Side-chain replacements in a minibinder against the nascent polypeptide-associated complex protein

Our target is the nascent polypeptide-associated complex protein from Candidatus Marsarchaeota group 2.

Target sequence: MKLNNSDMRRLMRQMGLGAQEVIDTEEVIIRTHDKVITIISPQVVKLTIQGQTLYQVIGGTEKSSEQKPTAKKEESFAVSDEDVSFVATQANVPLEVARSALAETKGDIAKAIMKLRST

Starting binder sequence: PTVKEKMKAAIAFARKYGADLGNLEEAAEVVEEDPEKAVELLERERQELLDFLKANEGNEDKEDEKALATFMVVILTALIILTRRDAANN

The two are predicted to dock like this:
Amino acid sequence: MKLNNSDMRRLMRQMGLGAQEVIDTEEVIIRTHDKVITIISPQVVKLTIQGQTLYQVIGGTEKSSEQKPTAKKEESFAVSDEDVSFVATQANVPLEVARSALAETKGDIAKAIMKLRST
Amino acid sequence: PTVKEKMKAAIAFARKYGADLGNLEEAAEVVEEDPEKAVELLERERQELLDFLKANEGNEDKEDEKALATFMVVILTALIILTRRDAANN
């Protein structure tokens, strides 16, 4: 016996569900404190129940990776690795410290070195 | 309507389309006295439907049954959420 759309909508209304929306999804990414979960090609359905929204993720291929504490800071400026290496060498600091100083001085190598030497 | 009344509507719907969902029926009988047990039964019913869908993936002879199971998974998910909310608000 085939499902009738009117019957389905009536039952959904009795449950307090809004219209079911199928969302065409390539991937779902769940970022946690210690890992990133990626679900490839899941079926995603948006549901509203009594004014609250939920997303149901069914199936797909799950991949997870540990979120390493290797990302120290976000670079807000495009600085070349060559400049970072030069500043680190001249100021005797780790590469990450040199990169931060270059970002603060907006790519000015001389100012970054001077700042790090704490003249 | 109460969560029990919503469960009864879902039972009647499933029966109209040829399914007797025993765990859902039992959940409706116990929900007022033991909402945690009702949730456990709803989760069991949903898992049985998911297992049915997996076992019949690609089975063209079961398209109507698979369509019903897919829809009832959504309904059971809603009932689980509503039952937990109702229990928390008591």

Every structure and every change in binding here is a computer prediction, not a measurement.

We begin with two replacements in the binder, lysine 6 to valine and alanine 78 to tyrosine. According to the prediction, this variant binds worse than its parent, the starting design, which we keep. Val6, in helix 1, still touches the target's Met15. In helix 4, Tyr78 keeps alanine's contact with target Leu17, reaches Met15 and Ile49, and hydrogen bonds to the Met15 backbone. Added contacts are evidently no guarantee, though we cannot tell which replacement does the harm.

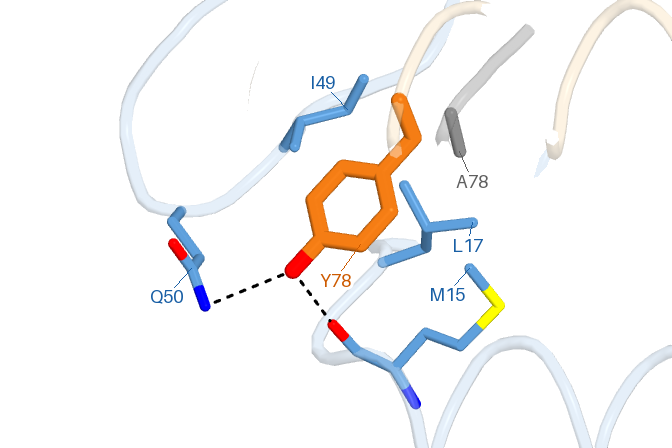
Alanine 78 to tyrosine, with the old side chain in gray, the new one in orange, and target Met15, Leu17, Ile49 and Gln50 in blue. The close-ups each come from a single predicted structure, whose polar contacts are dashed; the discussion ignores those that don't recur across predictions.

With isoleucine 75 to phenylalanine and alanine 78 to asparagine, the binder likely ranks far below the parent. In the parent, these helix 4 residues lie against the target's Leu11, Met15 and Leu17. A bulky ring and a polar amide may suit that greasy patch poorly, but the variant cannot be placed reliably, so we have no new contacts to inspect.

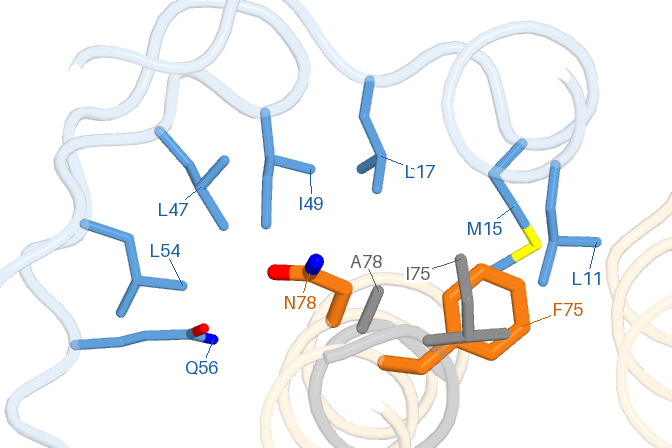
Isoleucine 75 to phenylalanine and alanine 78 to asparagine, with target residues including Leu11, Met15 and Leu17.

Bearing leucine 53 to tyrosine, the binder is predicted to bind more strongly. Leu53, in helix 3, has no consistent contact with the target, whereas Tyr53 rests against target Ile58. The longer aromatic side chain seems to bridge a gap to this hydrophobic strand residue. This variant becomes the parent.

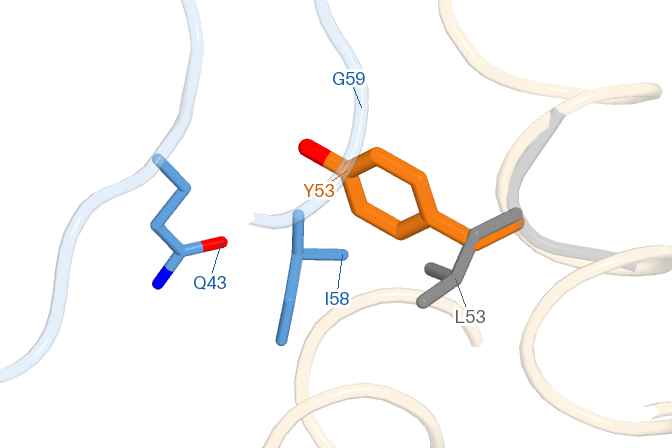
Leucine 53 to tyrosine, with the old binder laid onto the new pose, beside target Gln43, Ile58 and Gly59.

Next we assess aspartate 64 to leucine with arginine 85 to threonine, and modelled binding is on par with the parent's. Both sit in helix 4. Leu64 gives up a salt bridge to target Lys2 and a hydrogen bond to the Met1 backbone, but still touches both and adds Leu3. Thr85 keeps a hydrogen bond to target Gln50 without arginine's packing. Gains and losses may cancel, and we keep neither replacement.

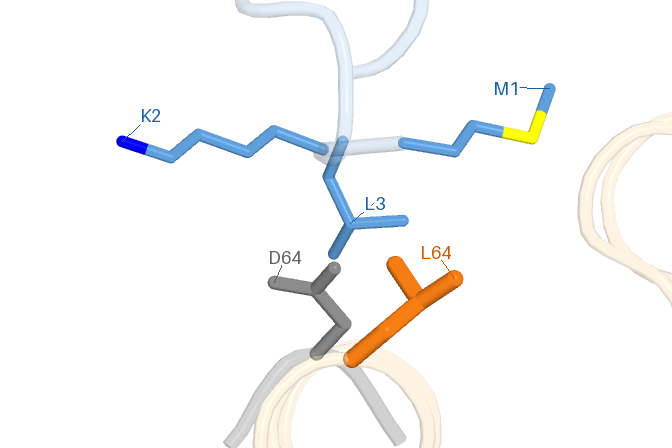
Aspartate 64 to leucine, with target Met1, Lys2 and Leu3.

The variant combining tyrosine 53 to threonine and phenylalanine 71 to tyrosine is predicted to bind worse than the parent. The short Thr53 no longer reaches target Ile58. Tyr71, in helix 4, stays against target Met8, Leu11 and Met12 and adds a hydrogen bond to the Met8 backbone. Losing Ile58 is a plausible cause, but a hydroxyl among those nonpolar side chains could also carry a cost.

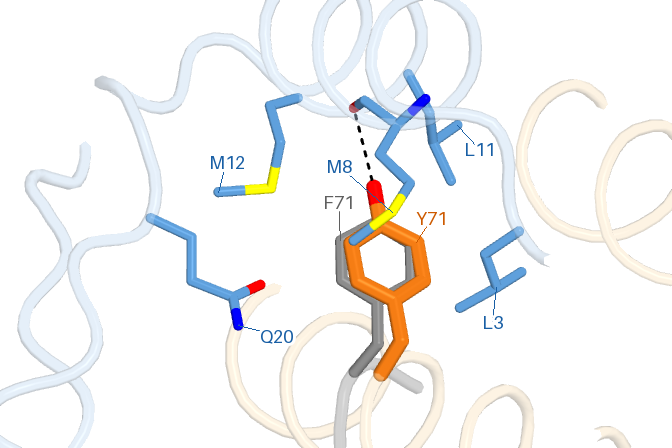
Phenylalanine 71 to tyrosine, with target Leu3, Met8, Leu11, Met12 and Gln20.

With alanine 9 to tyrosine and arginine 85 to asparagine, the binder likely ranks above the parent. Ala9, in helix 1, only grazes target Leu11 and Gln14, while Tyr9 settles against Gln14. Asn85 preserves the hydrogen bond to target Gln50, and elsewhere the binder's Lys6 gains one to the backbone of target Met15. The ring's extra surface may help, but we cannot divide the credit. Both replacements go forward.

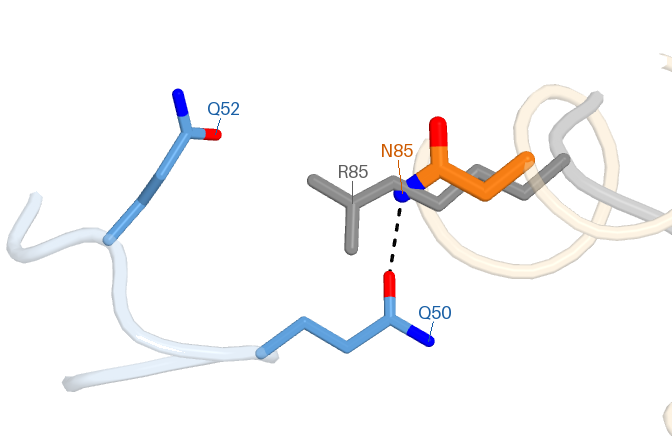
Arginine 85 to asparagine, with target Gln50 and Gln52.

Carrying valine 74 to leucine, the binder is expected to hold the target more tightly. Val74, midway along helix 4, touches target Val45 and Leu47. Leu74 keeps Leu47 and trades Val45 for Gln20 and Gln56. The binder's backbone at positions 70 and 74 now hydrogen bonds to target Gln56, while its Thr77 loses a bond to that residue. Leucine appears to seat the helix better against the target's strands, and it joins the parent.

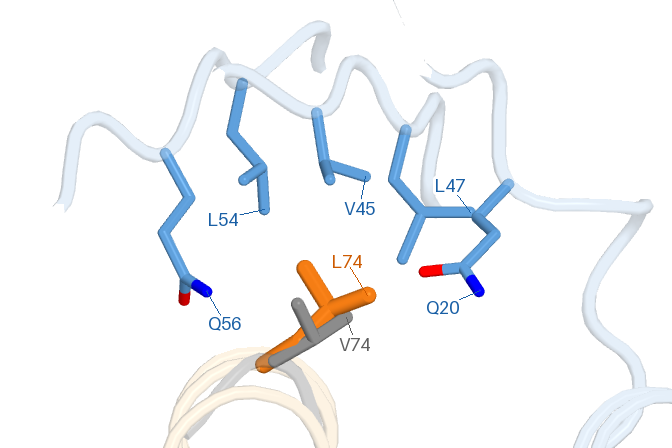
Valine 74 to leucine, with target Gln20, Val45, Leu47, Leu54 and Gln56.

Now we take isoleucine 75 to phenylalanine alone, and computed binding is far weaker than the parent's. The ring keeps isoleucine's contacts with target Leu11 and Met15 and adds Met12 and Leu17. However, the binder's Phe71, one turn away, loses target Leu11 and Met12 and picks up Leu3. The two rings probably compete for the same space.

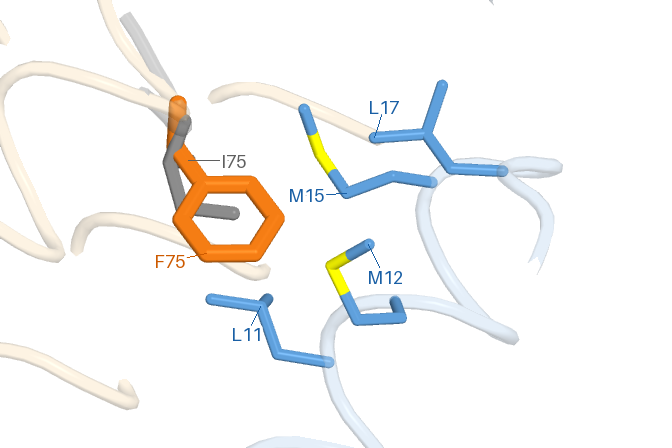
Isoleucine 75 to phenylalanine, with target Leu11, Met12, Met15 and Leu17.

According to the prediction, the alanine 78 to leucine variant binds far worse than the parent. Ala78 now lies against target Ile49, and leucine extends to Leu17 and Leu47 as well. Meanwhile the binder's Leu74 loses target Gln20, and its Ile81 loses target Ile49. Although the chemistry matches this hydrophobic patch, the bulk may wedge the helix out of place.

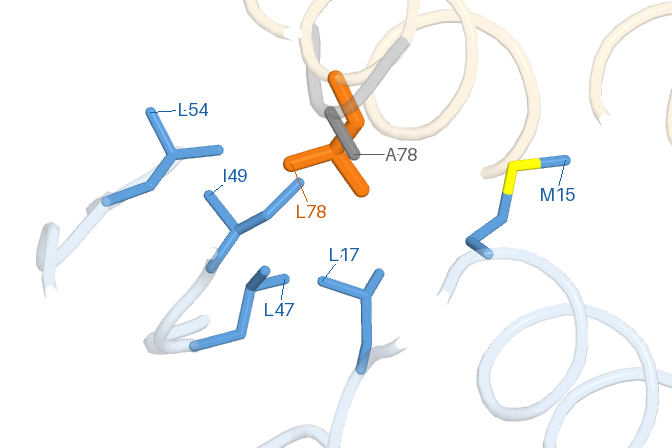
Alanine 78 to leucine, with target Met15, Leu17, Leu47, Ile49 and Leu54.

With lysine 16 to isoleucine, the binder likely ranks alongside the parent. Lys16, in helix 1, touches target Met1 and forms a salt bridge with Asp7, and Ile16 does neither. An exposed charge pair often contributes little because water competes for both partners, which may be the case here. The parent stays as it is.

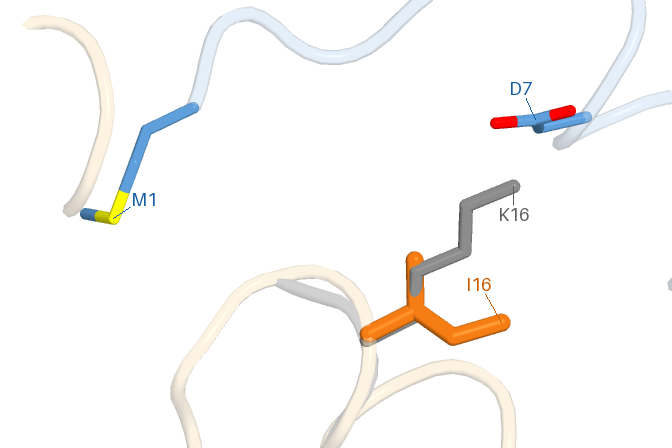
Lysine 16 to isoleucine, with target Met1 and Asp7.

Bearing lysine 6 to asparagine, the binder has about the same predicted binding strength. Asn6 still leans on target Met15 but lacks lysine's hydrogen bond to its backbone. That bond therefore looks dispensable, though with nothing gained, Lys6 remains.

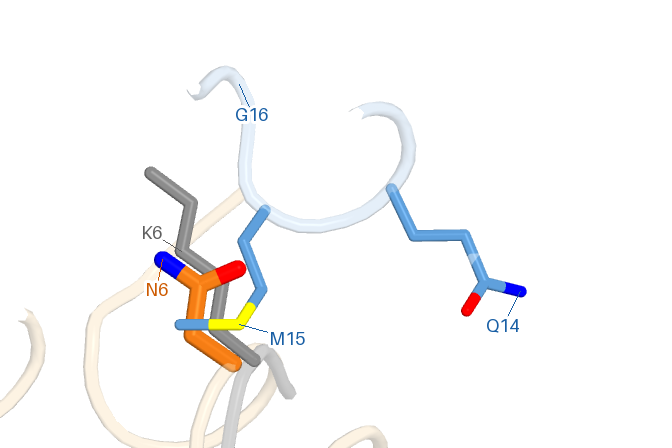
Lysine 6 to asparagine, with target Gln14, Met15 and Gly16.

We turn to leucine 68 to proline, where modelled binding is weaker than the parent's. Pro68 still touches target Leu3, but the binder's Asp64 loses both its packing and its hydrogen bond with target Met1. Proline cannot donate the backbone hydrogen bond a helix relies on, so it probably distorts this part of helix 4.

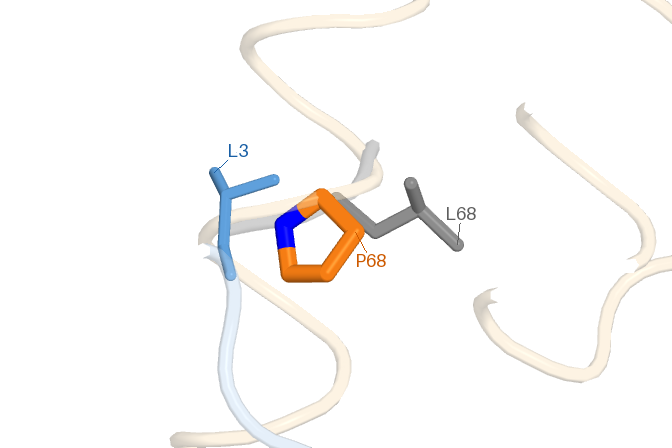
Leucine 68 to proline, with target Leu3.

The variant with alanine 78 to tyrosine alone is predicted to bind far worse than the parent. Beyond alanine's contact with target Ile49, tyrosine again reaches Met15 and Leu17 and bonds to the Met15 backbone. But the binder's Leu82, a turn along, comes off target Ile49 and Gln50. As with leucine, a larger residue gains contacts while a neighbor loses them, suggesting there is little room here.

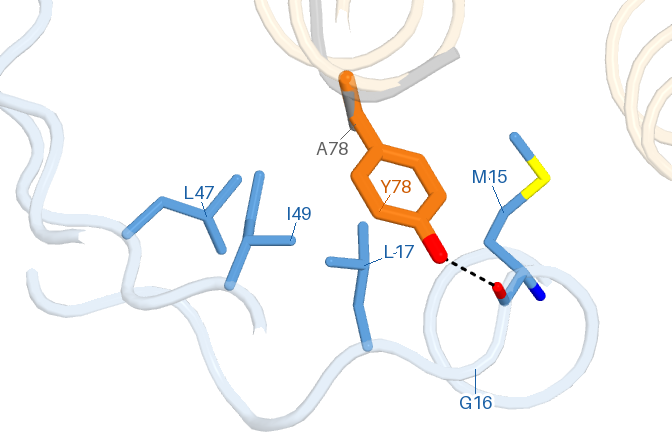
Alanine 78 to tyrosine, with target Met15, Gly16, Leu17, Leu47 and Ile49.

With glutamate 57 to serine, the binder likely stands level with the parent. Glu57 sits in a loop and only brushes target Gly59 and Gly60, and serine makes no lasting contact. There seems to be little to lose, and we leave the parent unchanged.

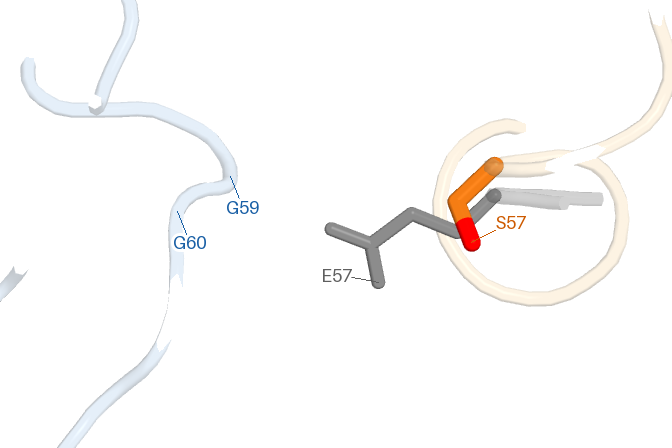
Glutamate 57 to serine, with target Gly59 and Gly60.

Carrying leucine 74 to phenylalanine, the binder is expected to bind much less strongly. Phe74 retains all of leucine's partners, including the backbone hydrogen bond to target Gln56, and adds target Met12 and Val45. The contacts do not explain the drop, though the ring may simply be too large to fit without strain.

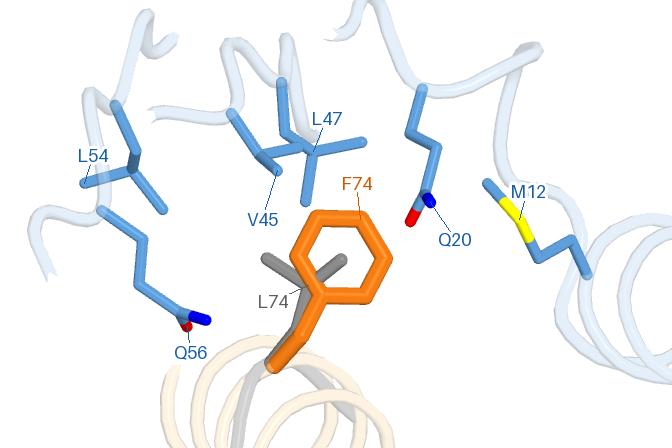
Leucine 74 to phenylalanine, with target Met12, Gln20, Val45, Leu47, Leu54 and Gln56.

For leucine 74 to isoleucine, computed binding is far weaker than the parent's. Ile74 touches target Val45 and Leu47, just as valine did, and loses Gln20 and Gln56. The binder's backbone bonds from positions 70 and 74 to target Gln56 disappear too. Isoleucine matches leucine in size but, like valine, branches next to the backbone, so shape appears to matter as well.

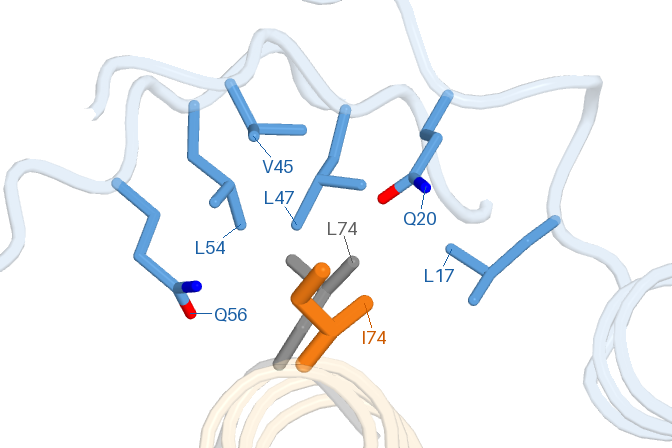
Leucine 74 to isoleucine, with target Leu17, Gln20, Val45, Leu47, Leu54 and Gln56.

The best design thus carries alanine 9 to tyrosine, leucine 53 to tyrosine, valine 74 to leucine and arginine 85 to asparagine. It is predicted to bind far better than the starting design, and its interface is modelled with confidence.

Final binder sequence: PTVKEKMKYAIAFARKYGADLGNLEEAAEVVEEDPEKAVELLERERQELLDFYKANEGNEDKEDEKALATFMVLILTALIILTRNDAANN

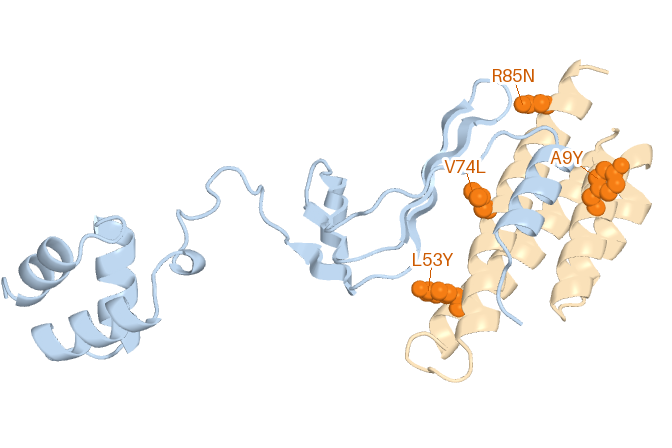
The whole final complex, with the target in pale blue, the binder in pale orange, and side chains that differ from the start as orange spheres.

So what does this target want? The predictions favor a closely fitted, mostly hydrophobic face on binder helix 4. Phe71 and Ile75 meet the target's helix around Leu11, leucine at 74 lies against target Leu47 and Gln56, and a small alanine at 78 leaves room for the binder's Ile81 and Leu82 to reach target Ile49. From helix 1, Phe13 and Tyr17 cover the target's amino-terminal region, though neither is varied here.

Around that core, the predictions favor tyrosine at binder position 53, reaching target Ile58, and the pair Tyr9 and Asn85, meeting target Gln14 and Gln50. They are largely indifferent to the charges at binder positions 6, 16 and 57. They argue against proline at 68, a ring at 74 or 75, valine or isoleucine at 74, and bulk at 78, even when the larger side chain touches more of the target.